User: The target is a type 11 methyltransferase, possibly a single domain of it: MTKPLYDAHYQEQHYFGNPYHGLVAFFEAYEPKGHVLDLGCGQGRDSLSLGRLRYTVTGVDVSTVGLDQMNQAARDEQLNVTGKLGDVYTYPVAAEYDIVLLDSMLHFYKKDVENETKFVQRIASELKNSGVLAIFMMQGEKRETYLKRVLDEMEFEWEVLADRYTDYPEFNTRYHMYIVKKDS
The starting minibinder is: GEKKELLKQLAEVTAKFVKLVKKYKKARKKDDEELMKELRKEIIKTHIKFYQLVYQVEEIEDDDDDDEEYVEIVDELVKDVEDAIESLDDDDD

In silico complex, binder last:
């Protein structure tokens, strides 16, 4: 009987599968272990994973059920992870955040392109100098090119820290991971 | 043509996704952990197919006079999937 009985949310934590291998690998190697803002954190799969890698994490979502599950797991594991109820599209990127994570927040469906473009532009503008923006999005050459153009056309310079693909475990599909650092 | 066939597939996948979410919510209310695991796998697989079909449909650009009708169809199907996902946050639904 090796199934963890103390983790009442174990079954729900697997709803979206395991974290991307590339996300874990990148942030494990990255220094310093700063403060991550996880916009759209859901049940906290990424937030909890980053907490285990010794990041401080603030997760923001509109789902009270998901946030309660994440906050309970963080307490049980004594992680520096806090879920906050908020509207991700307006939640401010304060100076305390060293890294902003957008995982599956961008799809760029035709109906959504304008609003998601404005969203990315706001995040990029509010991100402090030397801040990191990490974006994970389902693989798609046109969408990837569009995202890069949106960021490149802004008044900021970016250092590309990652521009590659990672597996979504258990589902045999690939996500583009685009991680950039704001240079002045 | 190709867009019409893809839209038919998209509608079918959307209906399947919505039905799977409803079954998942019923299994969750019954605390049926084994059925929830099975349905979660199918939901995620169906959602991935949905993404792929939307992108395929939206990448077909031509001067067809009925493009506005197809855009509205895709938008409604995307909304149906989004509504189903949002329903997962309800305690009693």
Where do they meet?

Model: The binder's second helix lies across target residues Y15, F16, F171, M138 and Y109, while its third helix reaches K111 and S63. All structures and binding outcomes here are computed, not measured. Each step is compared with the parent sequence, the best design up to that point.

User: Take K37→S/I43→W/Y55→F. Binder K37 and I43 have no steady contacts, while Y55 hydrogen-bonds to the target's H107 backbone and rests against Y109, M138 and R143. Could this weaken the interaction?

Model: Yes, it likely weakens it greatly, and no reliable pose emerges. Losing the tyrosine hydroxyl or adding a bulky tryptophan may be responsible, but the edits can't be separated. The parent sequence stays.

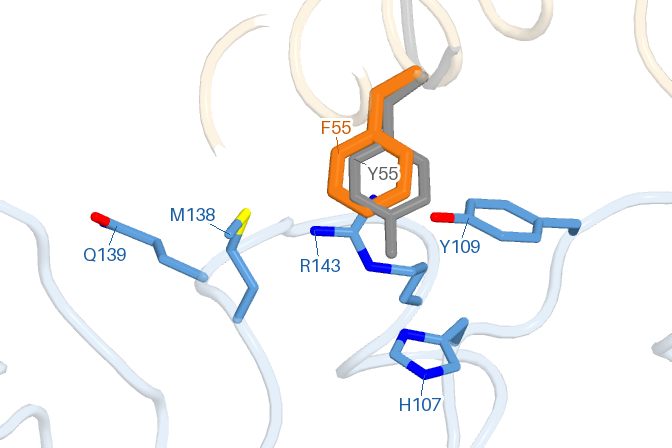
Y55→F laid onto the parent's pose near target H107, Y109, M138 and R143, with the old side chain gray, the new one orange and target residues blue. Each close-up shows one of several predicted models, with close polar atoms joined by dashes; some don't hold up in repeat predictions, and the text doesn't count them.

User: In the third helix, D75 lies against target K111. What's the likely effect of D75→W?

Model: Likely a loss in binding, with the binder's placement uncertain, so it is dropped. A small acid probably suits that lysine better than a large neutral ring.

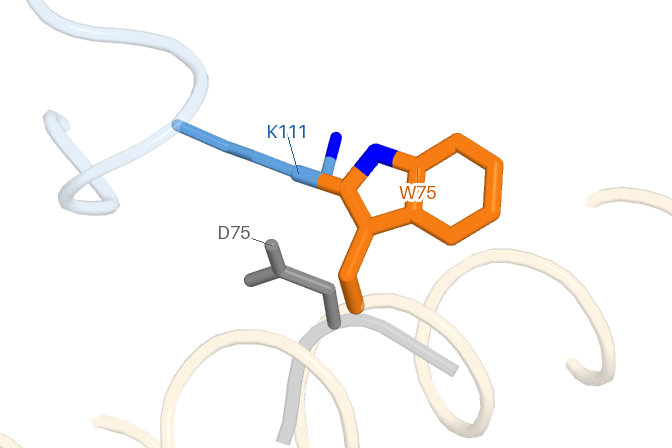
D75→W beside target K111.

User: In the second helix, E33 and E38 have no steady contacts, and K41 grazes target F171. Is E33→V/E38→K/K41→F predicted to strengthen or weaken binding?

Model: Predicted to strengthen it, and all three edits carry forward. The pose shifts, and F41 settles against target E170 and F171, while V33 and K38 make no lasting contact. The added packing may help, but no edit can take the credit alone.

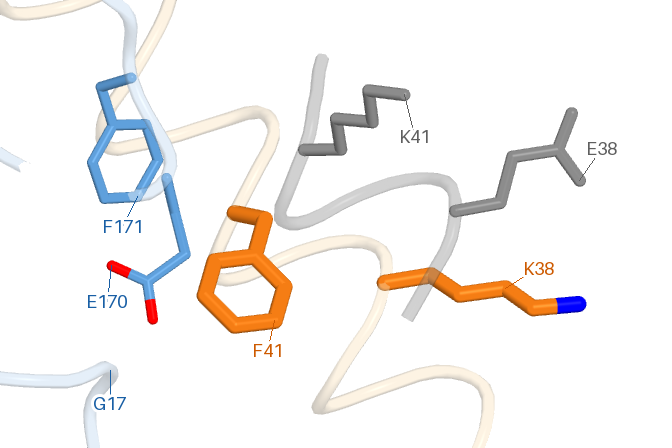
K41→F and E38→K, with target G17, E170 and F171.

User: Y55 now touches target G140 and R143 and hydrogen-bonds to the E141 and K142 backbone. Could Y55→W weaken the interaction?

Model: Unlikely; it should stay similar, so Y55 remains. Tryptophan bonds to the H107 backbone and contacts Y109, M138 through G140, and R143. Elsewhere, binder Y51 gains a bond to the L106 backbone, Q52 meets M138 and E59 pairs with R143. This seems to trade one workable arrangement for another.

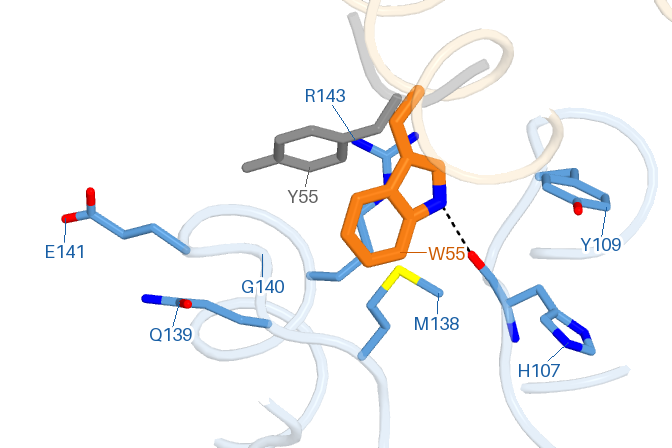
Y55→W among target H107, Y109, M138, G140 and R143.

User: D89, late in the third helix, touches and hydrogen-bonds to target S63. What's the likely effect of D89→G?

Model: Likely a gain in binding, and it is kept. Glycine only brushes V62, S63 and T64. Binder E59 gains a salt bridge to K142, while F41 loses E170. Removing the side chain may let the binder settle better.

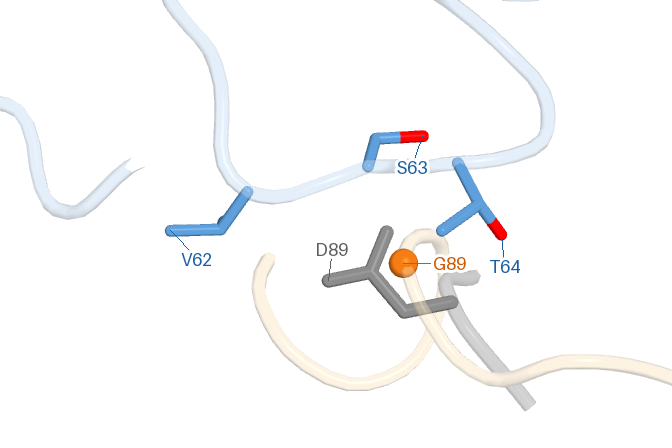
D89→G near target V62, S63 and T64.

User: In the second helix, I48 contacts target M138, Y168, F171 and T173, and Y51 contacts H107, Y109 and M138. E58 touches K110, bonds to its backbone and pairs with R143. Is I48→V/Y51→F/E58→L predicted to strengthen or weaken binding?

Model: Predicted to weaken it sharply, leaving no dependable pose, so it is discarded. Valine offers less hydrophobic bulk, phenylalanine lacks the hydroxyl and leucine cannot form a salt bridge. Any of these could contribute.

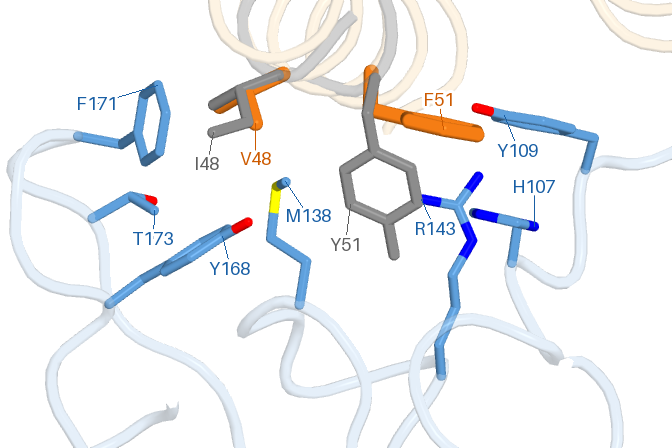
Y51→F and I48→V laid onto the parent's pose near target H107, Y109, M138 and F171.

User: Q52 only grazes target M138 and T173. Could Q52→D weaken the interaction?

Model: Yes, it likely weakens it severely, and the pose becomes uncertain. Q52 stays. A charge beside the nonpolar M138 may be costly to shield from water, and aspartate also tends to destabilize helices.

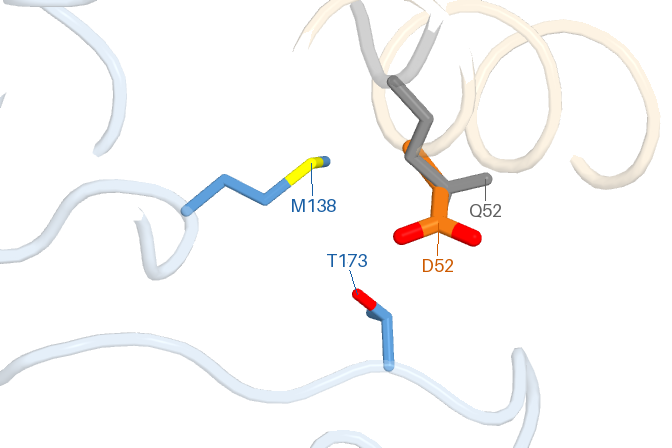
Q52→D near target M138 and T173.

User: Y70, in the third helix, has no steady target contact. What's the likely effect of Y70→D?

Model: Likely no real change, so Y70 stays. Aspartate doesn't engage the target either, which probably explains the tolerance.

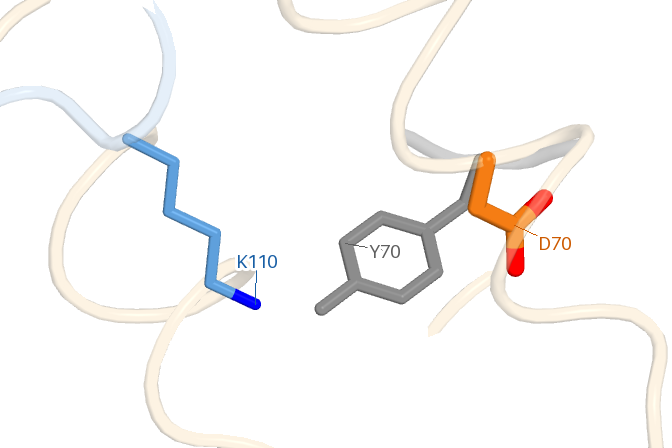
Y70→D, with target K110.

User: F41 rests on target F171. Is F41→N predicted to strengthen or weaken binding?

Model: Neither; predicted binding stays about the same, and F41 remains. Asparagine still touches F171. Binder Y24 gains a hydrogen bond to Q43 and Y51 gains one to the H107 backbone, while R40 loses Y15. An aromatic ring seems unnecessary at 41.

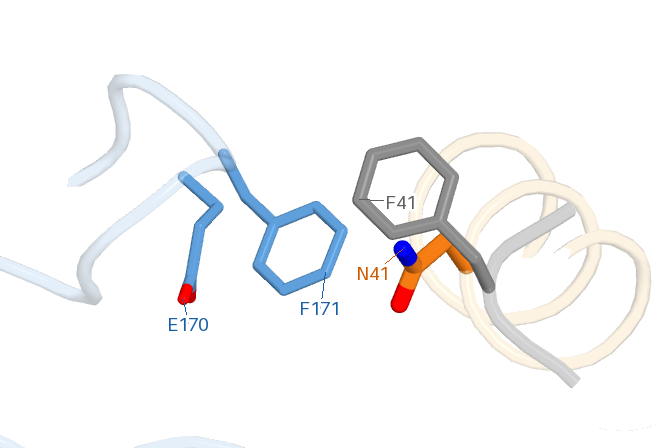
F41→N beside target E170 and F171.

User: E59 lies against target K142 and forms a salt bridge with it. Could E59→D weaken the interaction?

Model: Unlikely; it should strengthen it, and D59 joins the parent sequence. It still touches K142 but pairs with R143, while binder R40 loses contact with Y15. The shorter acid may fit this basic patch better.

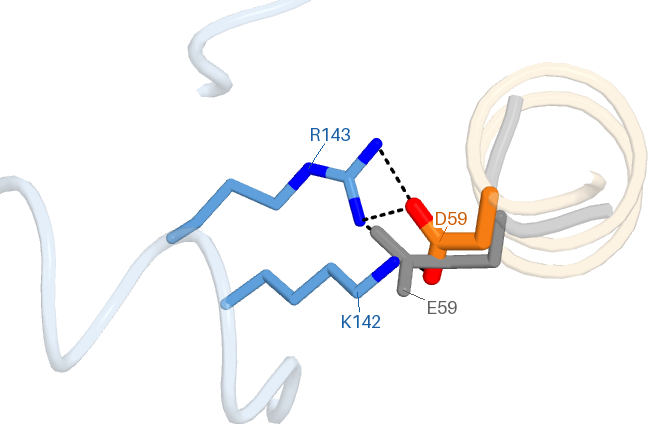
E59→D beside target K142 and R143.

User: R40 hydrogen-bonds to target Q43 and the F16 backbone, F41 touches E170 and F171, and F50 rests on Y109. What's the likely effect of R40→M/F41→V/F50→L?

Model: Likely a loss in binding, so none is kept. M40 touches F16 without the hydrogen bonds, V41 retains only F171, and L50 hardly reaches Y109. Lost polar bonds and thinner packing may share the blame.

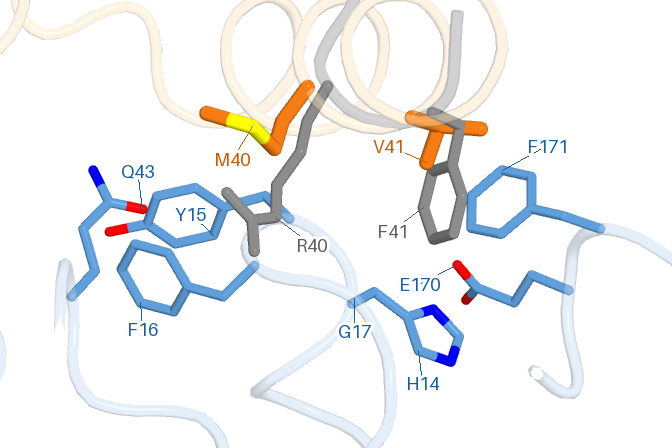
R40→M and F41→V near target F16, Q43, E170 and F171.

User: With R40 still bonded to target Q43 and the F16 backbone, is R40→F alone predicted to strengthen or weaken binding?

Model: Predicted to weaken it, so R40 stays. The ring lies against F16, and binder F50 loses Y109. That ring contact apparently doesn't repay the lost hydrogen bonds.

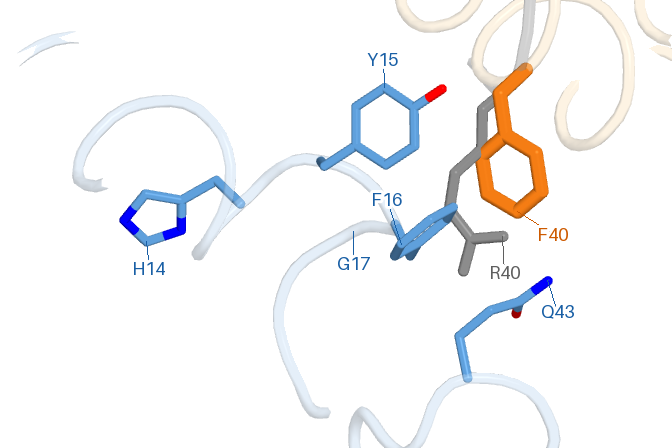
R40→F near target Y15, F16 and Q43.

User: Y51 hydrogen-bonds to target H107 and sits against H107, Y109 and M138. Could Y51→Q weaken the interaction?

Model: Unlikely; it should strengthen it, and Q51 carries forward. Glutamine keeps only M138, so the contacts don't explain the predicted gain. Perhaps a slimmer polar side chain fits more easily.

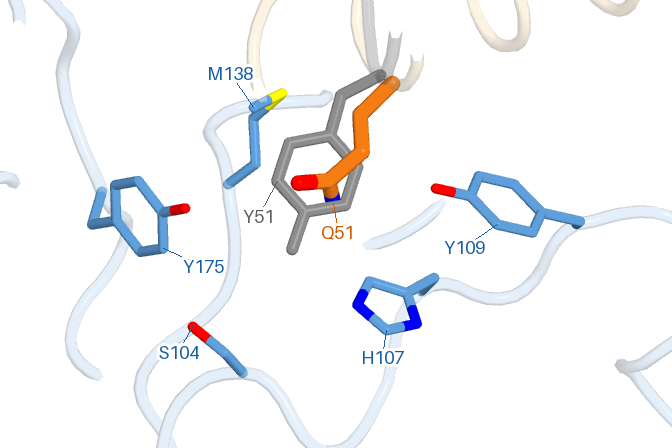
Y51→Q among target H107, Y109 and M138.

User: In this parent sequence, R40 bonds only to target Q43. What's the likely effect of R40→F now?

Model: Likely no real change, and R40 remains. Phenylalanine lies against both F16 and Q43. With the backbone bond already gone, arginine may have less to lose, so an edit's effect can depend on its background.

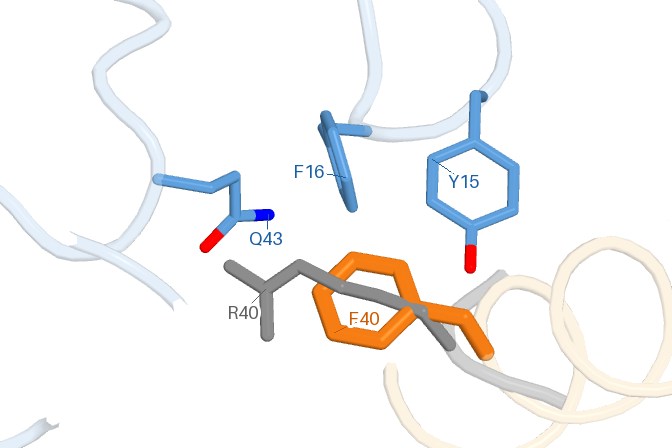
R40→F beside target Y15, F16 and Q43.

User: K37 now rests against target Y10 and Y15. Is K37→M predicted to strengthen or weaken binding?

Model: Neither; predicted binding stays about the same, so K37 stays. Methionine just skims Q11 and Y15, suggesting that this peripheral contact contributes little.

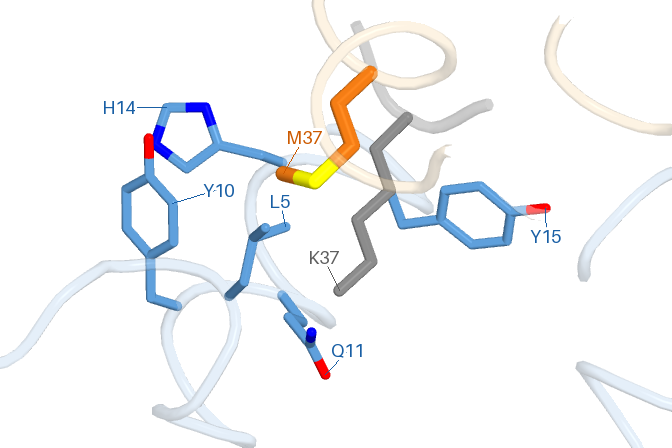
K37→M near target Y10, Q11 and Y15.

User: V54, in the second helix, sits against target Y109. Could V54→L weaken the interaction?

Model: Yes, it likely weakens it, so V54 stays. Leucine still touches Y109, and binder Q51 gains a hydrogen bond to that tyrosine, but F50 loses Y109, Q52 loses M138 and Y55 loses G140. The larger side chain probably nudges the helix away.

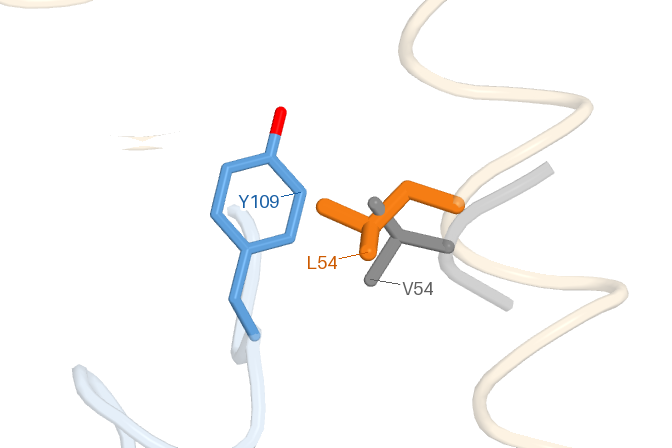
V54→L against target Y109.

User: Which design comes out best?

Model: The one carrying E33→V/E38→K/K41→F/Y51→Q/E59→D/D89→G has a confidently modelled interface and is predicted to bind far better than the start: GEKKELLKQLAEVTAKFVKLVKKYKKARKKDDVELMKKLRFEIIKTHIKFQQLVYQVEDIEDDDDDDEEYVEIVDELVKDVEDAIESLGDDDD

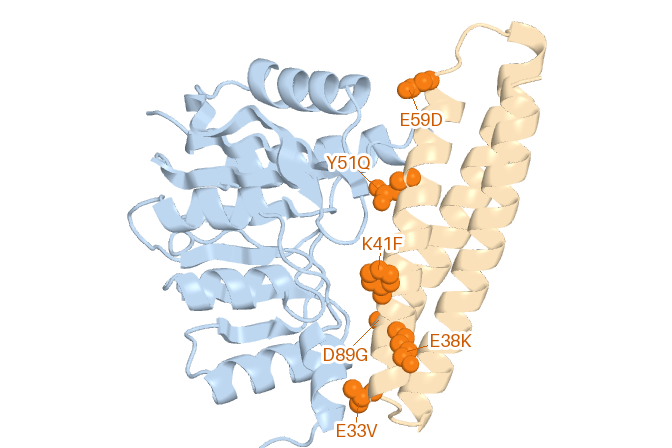
The final complex, with the target pale blue, the binder pale orange and side chains that differ from the start as orange spheres.

User: What does this target want from a binder?

Model: The predictions favor a helix laying nonpolar side chains across target F171, M138 and Y109. Binder I44 and I48 cover the F171 area, while F50 and a compact V54 meet Y109. Position 55 takes a large aromatic that can donate a hydrogen bond, and neutral glutamines at 51 and 52 suit M138.

Around that core, they favor acids facing the target's basic residues: binder E58 and D59 at R143, E61 at K142, and D75 and E82 by K111. Glycine beats aspartate at 89, arginine is the safer choice at 40, and 37, 41 and 70 tolerate some change.

They disfavor aspartate at 52, leucine at 54 and tryptophan at 75. Several core residues, including I48 and E58, change only in combined edits, so their individual importance remains an inference.